The binder covers a target surface made of helices and loops, where aromatic and aliphatic side chains lie among charged ones. The target is an XRE family transcriptional regulator from Campylobacterales, and the binder is a three-helix miniprotein of 63 residues.

Target sequence: MNKVELFDSALKYHKLTKKEFAQKSTISYDTVVGWKRNGSVPNFAFVLLKKIVFSQNPRAHQIQLKIEPIRLTDRLKKEIEVAFWGKNYEVSYIIKEVRRGNQTFIKPFFENIFYGDILKILPIKAIENLLPIIEQLFKEETALFWKNVVKMYREGGLNIA

Starting binder: MTEEEEILYFAEIAALETPDPDLKIIAIAFKELLKQNGPKFSKESLKLLKKQMKFLLKRIKEE

Predicted structure:
């Protein structure tokens, strides 16, 4: 994704028009529109966008302490099925075996499923209980990632040092 | 690592404003991991983390 595409996507994601960005950043509208025409967005535009987003919602970086797992949607079931493609397991059986600590299921589950979807499928307490197995199955960096995620949920914040 | 830098920048912006708290947590956790271990990633860990970063970007675009 190039910087023009990234900037346009970020504006759309944050529901900001280029006119609103120009007004709030004190950059002329003609300059902002010209970035796409010239195929180049300066790095300071992304810094300003971050500041604007944060000022509109100063609590945007806060994380809810008690995020419950959602019910399995058809999309989440399909993601699990794709992760175990060719194995013909029931989704409920896969989740049960992962929660039981079965390494044969944990390895493809954590390798092939988006980490954001894992947070929707498994309770955070289940992930915390799996940390020793994750440390055994994966490299230190991956285990540290999941330790940080568990810490963020327990501490309710972004201040992981 | 220009592509990874762009993904992390977009993930950082999304972490500020995304309505999906799980995407927010994942984006922040990637940022913290890179601060802690950036150039020290093993090839195997980098491959897995790059796969996860691509998923994150895809989900942000779908929102």
């Amino acid at each position: 994704m190039n910087k023009v595409e990234l900037f346009d996507s970020a504006l759309k994601y944050h529901k900001l028009t280029k006119k609103e960005f120009a007004q709030k950043s004190t950059i002329s509208y003609d300059t902002v529109v010209g970035w796409k025409r010239n195929g180049s967005v300066p790095n300071f535009a992304f810094v300003l966008l971050k500041k604007i987003v944060f000022s509109q919602n100063p609590r945007a970086h806060q994380i809810q302490l008690k995020i419950e797992p959602i019910r399995l949607t058809d999309r989440l079931k399909k993601e699990i099925e794709v992760a175990f493609w060719g194995k013909n397991y029931e989704v409920s059986y896969i989740i049960k075996e992962v929660r039981r600590g079965n390494q044969t299921f944990i390895k493809p589950f954590f390798e092939n499923i988006f980490y954001g979807d894992i947070l929707k499928i498994l309770p955070i307490k289940a992930i915390e209980n799996l940390l020793p197995i994750i440390e055994q199955l994966f490299k230190e960096e991956t285990a540290l990632f999941w330790k940080n995620v568990v810490k963020m949920y327990r501490e309710g914040g972004l201040n992981i040092a | 690592m220009t592509e990874e830098e762009e993904i992390l920048y977009f993930a950082e912006i999304a972490a500020l404003e995304t309505p999906d708290p799980d995407l927010k947590i994942i984006a922040i956790a990637f940022k913290e991991l890179l601060k802690q271990n950036g150039p020290k990633f093993s090839k195997e860990s980098l491959k897995l983390l790059k796969k996860q970063m691509k998923f994150l970007l895809k989900r942000i675009k779908e929102e």

Every structure and effect on binding described here is computed, not measured. Each mutant carries one or more swaps in the incumbent, the best binder so far, and is compared with it.

## Mutant 1: position 9

What does asparagine in place of Tyr9 do in the binder's first helix?

Result: Predicted binding is essentially unchanged, and the starting design stays. Tyrosine rests against target Phe46, whereas asparagine meets target Met1 in a shifted pose. The aromatic ring seems dispensable here.

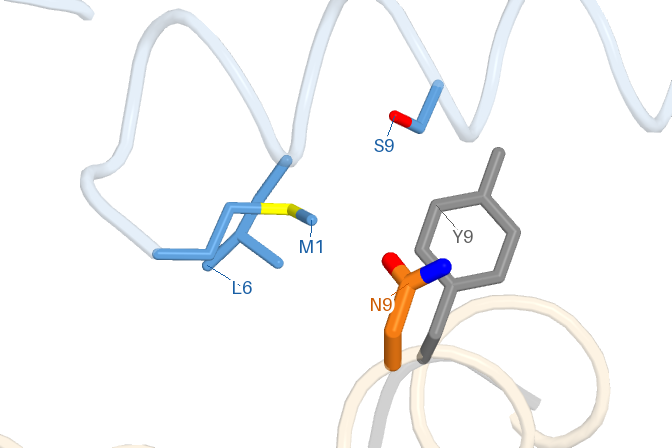
Asparagine (orange) in place of Tyr9 (gray) near target Met1, Leu6 and Ser9 (blue), with the old binder laid onto the new pose. Here and below, any dashes link polar atoms that lie close in one sampled model; some don't hold up in repeat predictions, and the text doesn't count them.

## Mutant 2: positions 33, 42 and 59

How does the binder fare with arginine in place of Leu33, tyrosine in place of Ser42 and asparagine in place of Arg59?

Result: It scores far below the incumbent, and no reliable pose emerges. In the second helix, Leu33 lies against target Glu141, Leu144 and Phe145, while the loop backbone at Ser42 hydrogen-bonds to that glutamate. Arg59, in the third helix, forms salt bridges with target Glu79 and Asp117. Lost hydrophobic packing or charge pairing could be responsible, but no swap can be singled out.

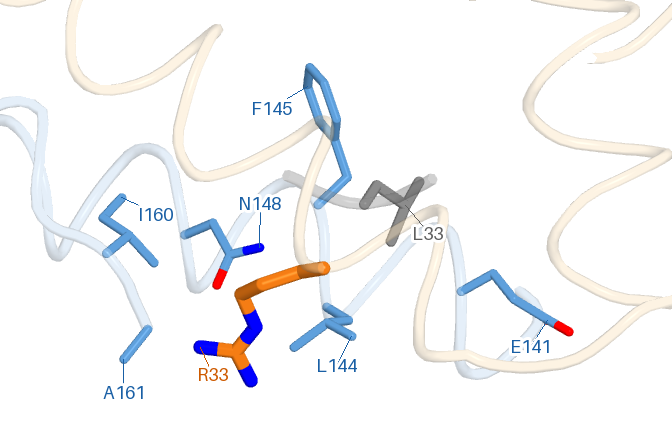
Arginine in place of Leu33, laid onto the earlier pose near target Glu141, Leu144 and Phe145.

## Mutant 3: position 31

What follows from isoleucine in place of Lys31, in the second helix?

Result: Predicted binding is improved, and this mutant becomes the incumbent. Neither side chain keeps a contact with the target, so the contacts do not explain the gain.

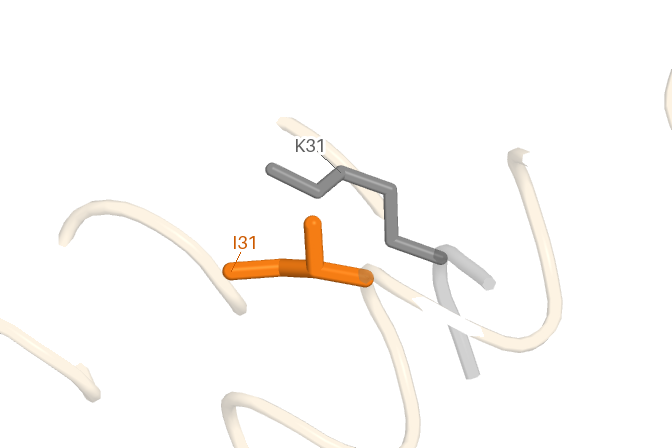
Isoleucine in place of Lys31, with no target residue near enough to draw.

## Mutant 4: position 60

How does the third helix take phenylalanine in place of Ile60?

Result: The swap is predicted to diminish binding. Isoleucine sits against target Tyr13, but phenylalanine finds no lasting partner. Both are hydrophobic, so shape may be what matters.

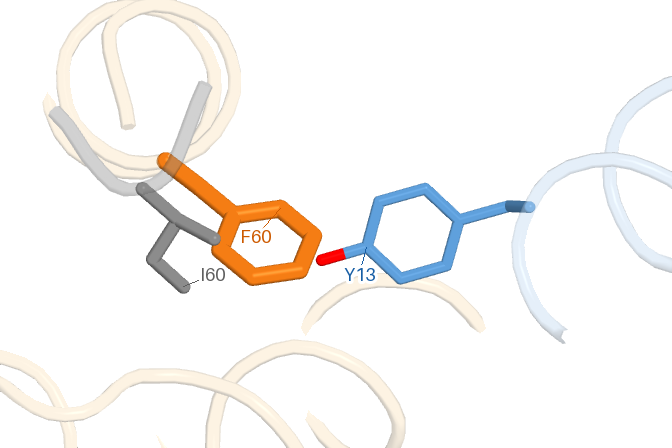
Phenylalanine in place of Ile60, with target Tyr13.

## Mutant 5: position 37

What happens with lysine in place of Asn37, late in the second helix?

Result: The mutant scores about level with the incumbent and is not kept. Asparagine only grazes target Glu141 and Leu144; lysine lies along both and forms a salt bridge with target Glu140. The cost of taking charges out of water may offset the new attraction.

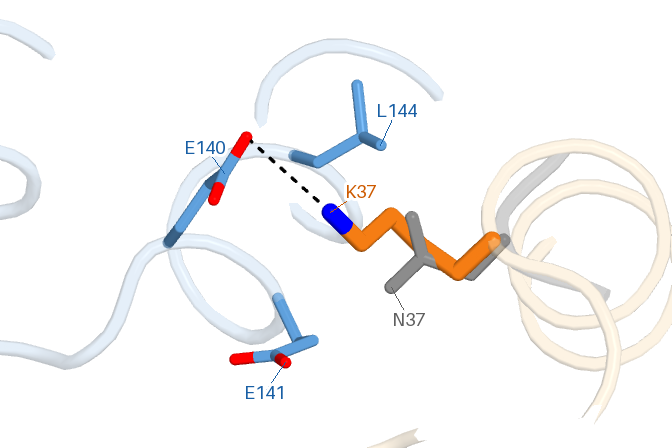
Lysine in place of Asn37, with target Glu140, Glu141 and Leu144.

## Mutant 6: positions 23, 24 and 30

What if the second helix carries tryptophan in place of Leu23, glutamine in place of Lys24 and asparagine in place of Phe30?

Result: Predicted binding is sharply reduced, and the binder cannot be placed with confidence. In the incumbent, Leu23 meets target Phe114, Phe30 meets target Phe145, and Lys24 brushes target Arg59. Tryptophan may be too bulky, or asparagine too polar, for its aromatic neighbour, but their effects cannot be separated.

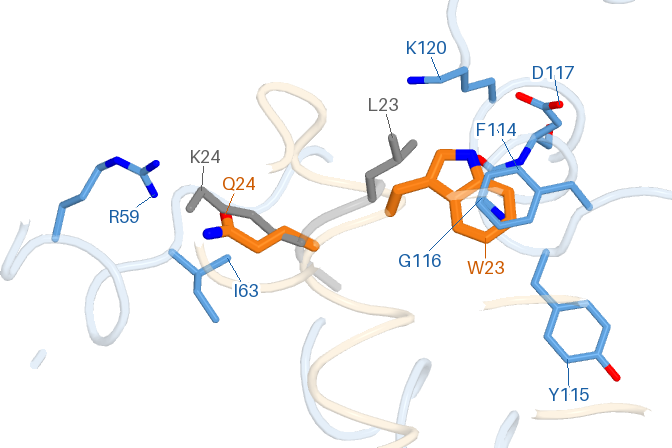
Tryptophan in place of Leu23 and glutamine in place of Lys24, laid onto the earlier pose near target Arg59, Ile63 and Phe114.

## Mutant 7: position 20

What comes of glycine in place of Asp20, in the loop before the second helix?

Result: This mutant scores far below the incumbent. Aspartate's salt bridge to target Lys120 disappears, and nearby binder Asp22 loses its packing against target Leu119 and its hydrogen bond to target Tyr153. Besides removing a charge, glycine probably loosens the loop.

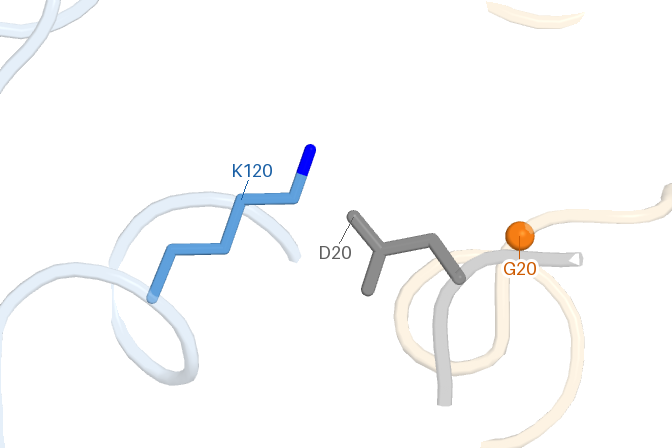
Glycine in place of Asp20, with target Lys120.

## Mutant 8: position 36

How does lysine in place of Gln36 fare in the second helix?

Result: Predicted binding is reduced. Glutamine leans on target Leu144 and hydrogen-bonds to target Asn148, while lysine holds neither. A neutral amide, able to donate and accept hydrogen bonds, appears the better partner.

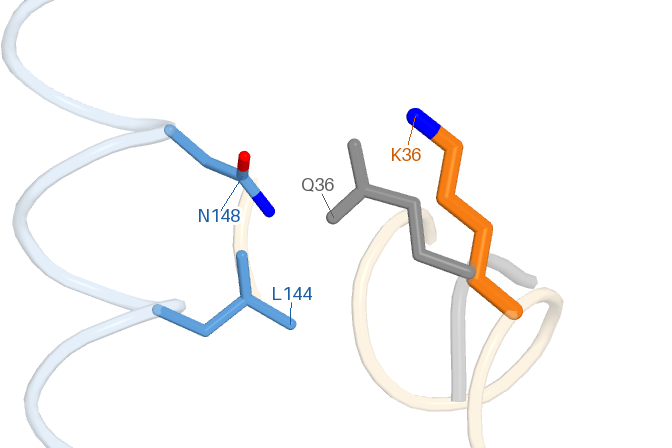
Lysine in place of Gln36, with target Leu144 and Asn148.

## Mutant 9: position 42

What does threonine in place of Ser42 do in the loop before the third helix?

Result: It is predicted to diminish binding. The backbone hydrogen bond to target Glu141 is lost, and binder Gln36 parts from target Leu144 and Asn148. A side chain larger than serine may reshape the loop and displace its neighbours.

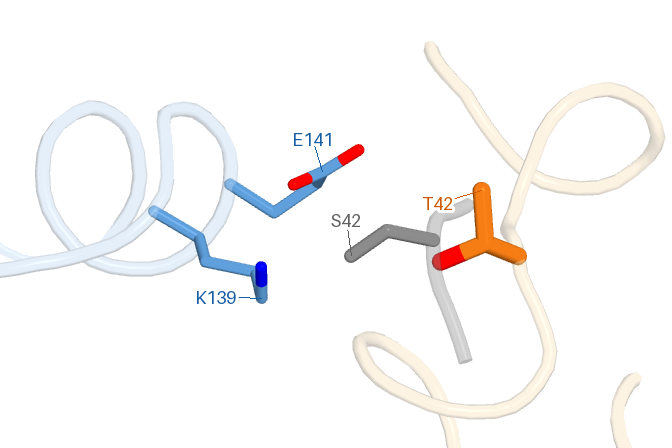
Threonine in place of Ser42, with target Lys139 and Glu141.

## Mutant 10: position 56

What is the effect of glutamine in place of Leu56, in the third helix?

Result: Predicted binding is greatly reduced, leaving no dependable pose. Leucine joins binder Leu23 and Phe55 around target Phe114. A polar amide likely fits poorly in this hydrophobic cluster, despite its similar size.

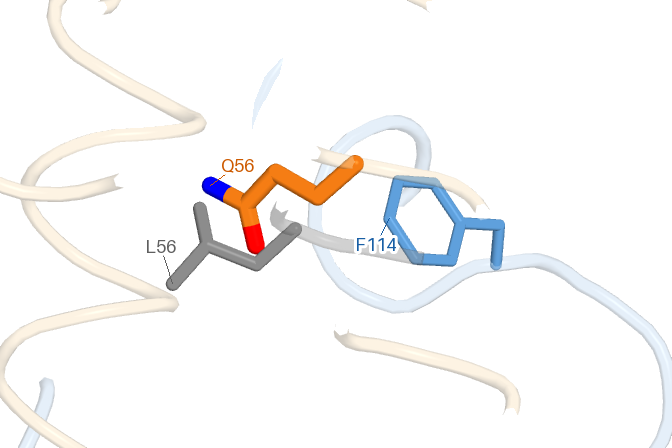
Glutamine in place of Leu56, with target Phe114.

## Mutant 11: positions 26, 52 and 55

How do serine in place of Ile26, methionine in place of Gln52 and tyrosine in place of Phe55 act together?

Result: The combination scores far below the incumbent, and its pose is uncertain. From the second helix, Ile26 reaches target Tyr115, Gly116, Leu119 and Phe145. In the third, Gln52 and Phe55 touch target Phe114, and the glutamine also hydrogen-bonds to the target backbone. Serine could leave a cavity and methionine lacks the amide, though any of the swaps may contribute.

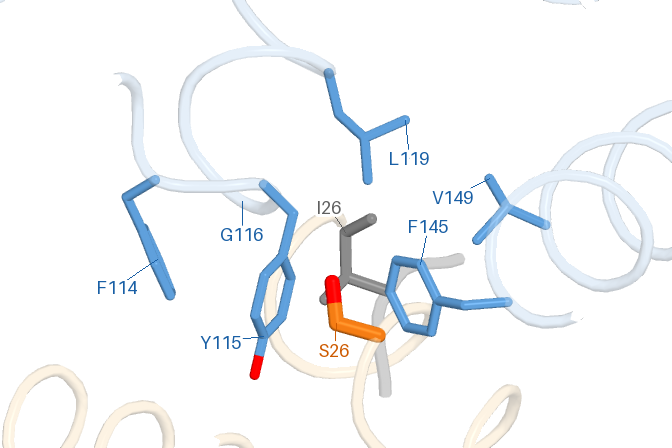
Serine in place of Ile26, with target Tyr115, Gly116, Leu119 and Phe145.

## Mutant 12: position 16

What happens when the first helix has lysine in place of Leu16?

Result: Predicted binding is reduced. Leucine rests on target Phe54, whereas lysine makes no stable contact, and binder Phe10 and Glu17 lose packing too. A charged side chain is plausibly a poor match for that ring.

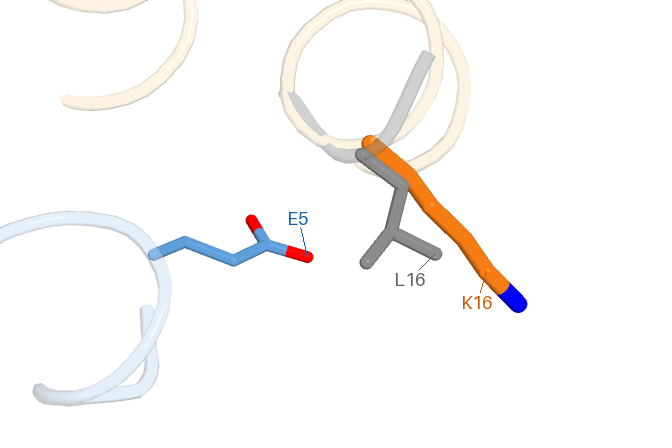
Lysine in place of Leu16 near target Glu5, with the old binder laid onto the new pose.

## Mutant 13: positions 10, 16 and 52

What about isoleucine in place of Phe10, valine in place of Leu16 and isoleucine in place of Gln52?

Result: These swaps are predicted to diminish binding severely, and no trustworthy pose remains. The incumbent's Phe10 touches target Leu6, and its Leu16 touches target Phe54; smaller replacements may fall short. Isoleucine also cannot reproduce the hydrogen bonds from Gln52 to the target backbone. Each swap's share is unknown.

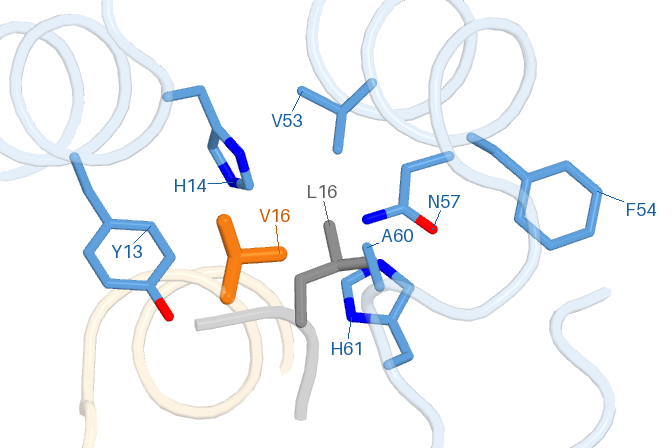
Valine in place of Leu16, with target Val53, Phe54, Asn57 and Ala60.

## Mutant 14: positions 1, 13 and 30

Where do aspartate in place of Met1, histidine in place of Ile13 and valine in place of Phe30 leave the binder?

Result: Predicted binding is about unchanged, so the incumbent stays. The binder's first residue lets go of target Lys3, position 13 loses its faint touch on target Ala10 and His14, and valine only skims target Phe145, where phenylalanine packs. These contacts seem secondary, unless opposing effects cancel.

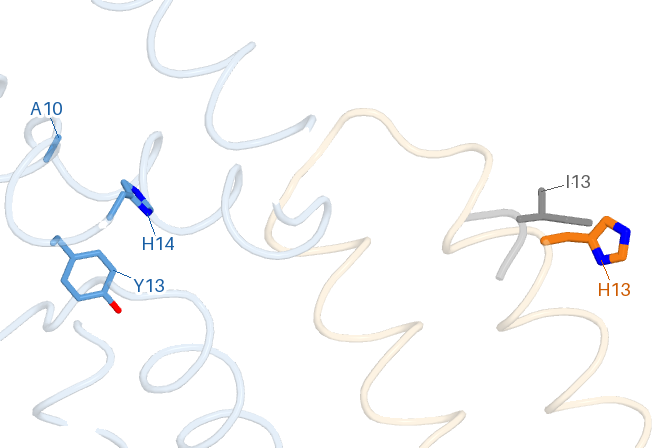
Histidine in place of Ile13, with target Ala10, Tyr13 and His14.

## Mutant 15: position 52

What does leucine in place of Gln52 do by itself?

Result: The mutant scores far below the incumbent, with no convincing pose. Glutamine lies against target Phe114 and Tyr115 and hydrogen-bonds to the backbone of target Ile113 and Tyr115. Leucine's side chain cannot make such bonds, which suggests that the amide matters. The mutants carrying methionine or isoleucine here fit that reading.

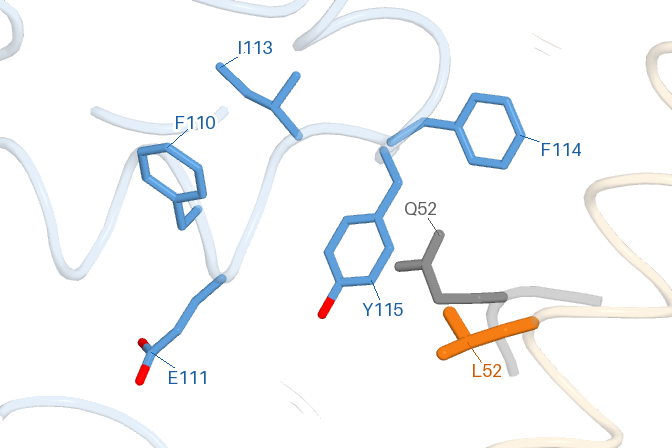
Leucine in place of Gln52, with target Ile113, Phe114 and Tyr115.

## Mutant 16: positions 28, 30 and 37

What if the second helix has leucine in place of Ile28, methionine in place of Phe30 and lysine in place of Asn37?

Result: Together they are predicted to boost binding, and the mutant becomes the incumbent. Leucine keeps isoleucine's contacts with target Ile63 and Met152 and adds target His61, while binder Glu32 now reaches target Met152. Methionine touches target Phe145 more lightly than phenylalanine does, and lysine again pairs with target Glu140. Since the lysine alone makes little difference, the gain probably needs at least one of the other swaps.

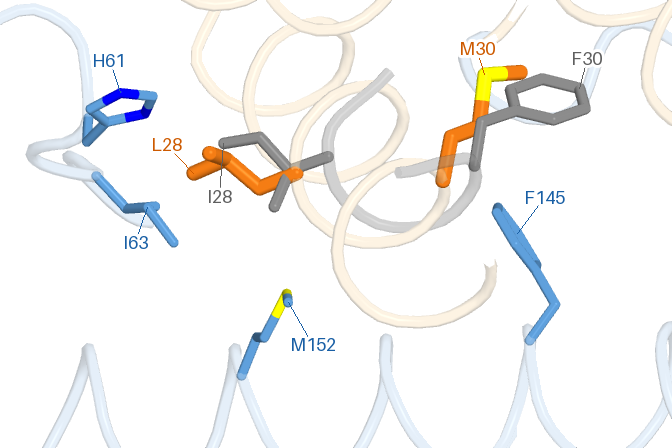
Leucine in place of Ile28 and methionine in place of Phe30, with target His61, Ile63, Phe145 and Met152.

## What the predictions favor

The best design overall is mutant 16, which carries Ile31 along with Leu28, Met30 and Lys37. It scores far above the start, and its interface is modelled with confidence.

Final binder: MTEEEEILYFAEIAALETPDPDLKIIALAMIELLKQKGPKFSKESLKLLKKQMKFLLKRIKEE

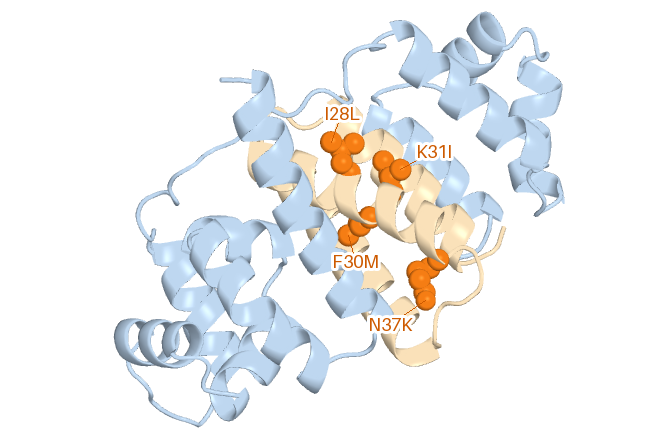
The final complex, with the target pale blue, the binder pale orange and side chains that differ from the start as orange spheres.

The predictions most clearly favor a hydrophobic side chain at binder position 56 against target Phe114, a glutamine at 52 bonding to the neighbouring target backbone, and an aspartate at 20 facing target Lys120. Single swaps also support keeping binder Leu16 and Ile60 against target Phe54 and Tyr13, the amide of Gln36 beside target Asn148, and a small serine at 42 beside target Glu141.

Binder Leu23, Ile26, Leu33 and Phe55 supply further hydrophobic packing, and Arg59 pairs with target acids, although these are tested only in combinations. Leu28, Met30 and Lys37 are favored as a set, and Ile31 helps without a direct contact. Binder positions 1, 9, 13 and 30 appear more tolerant.

The predictions argue against polar or charged side chains at binder positions 16 and 56, nonpolar ones at 52, glycine at 20, lysine at 36, and extra bulk at 42 or 60.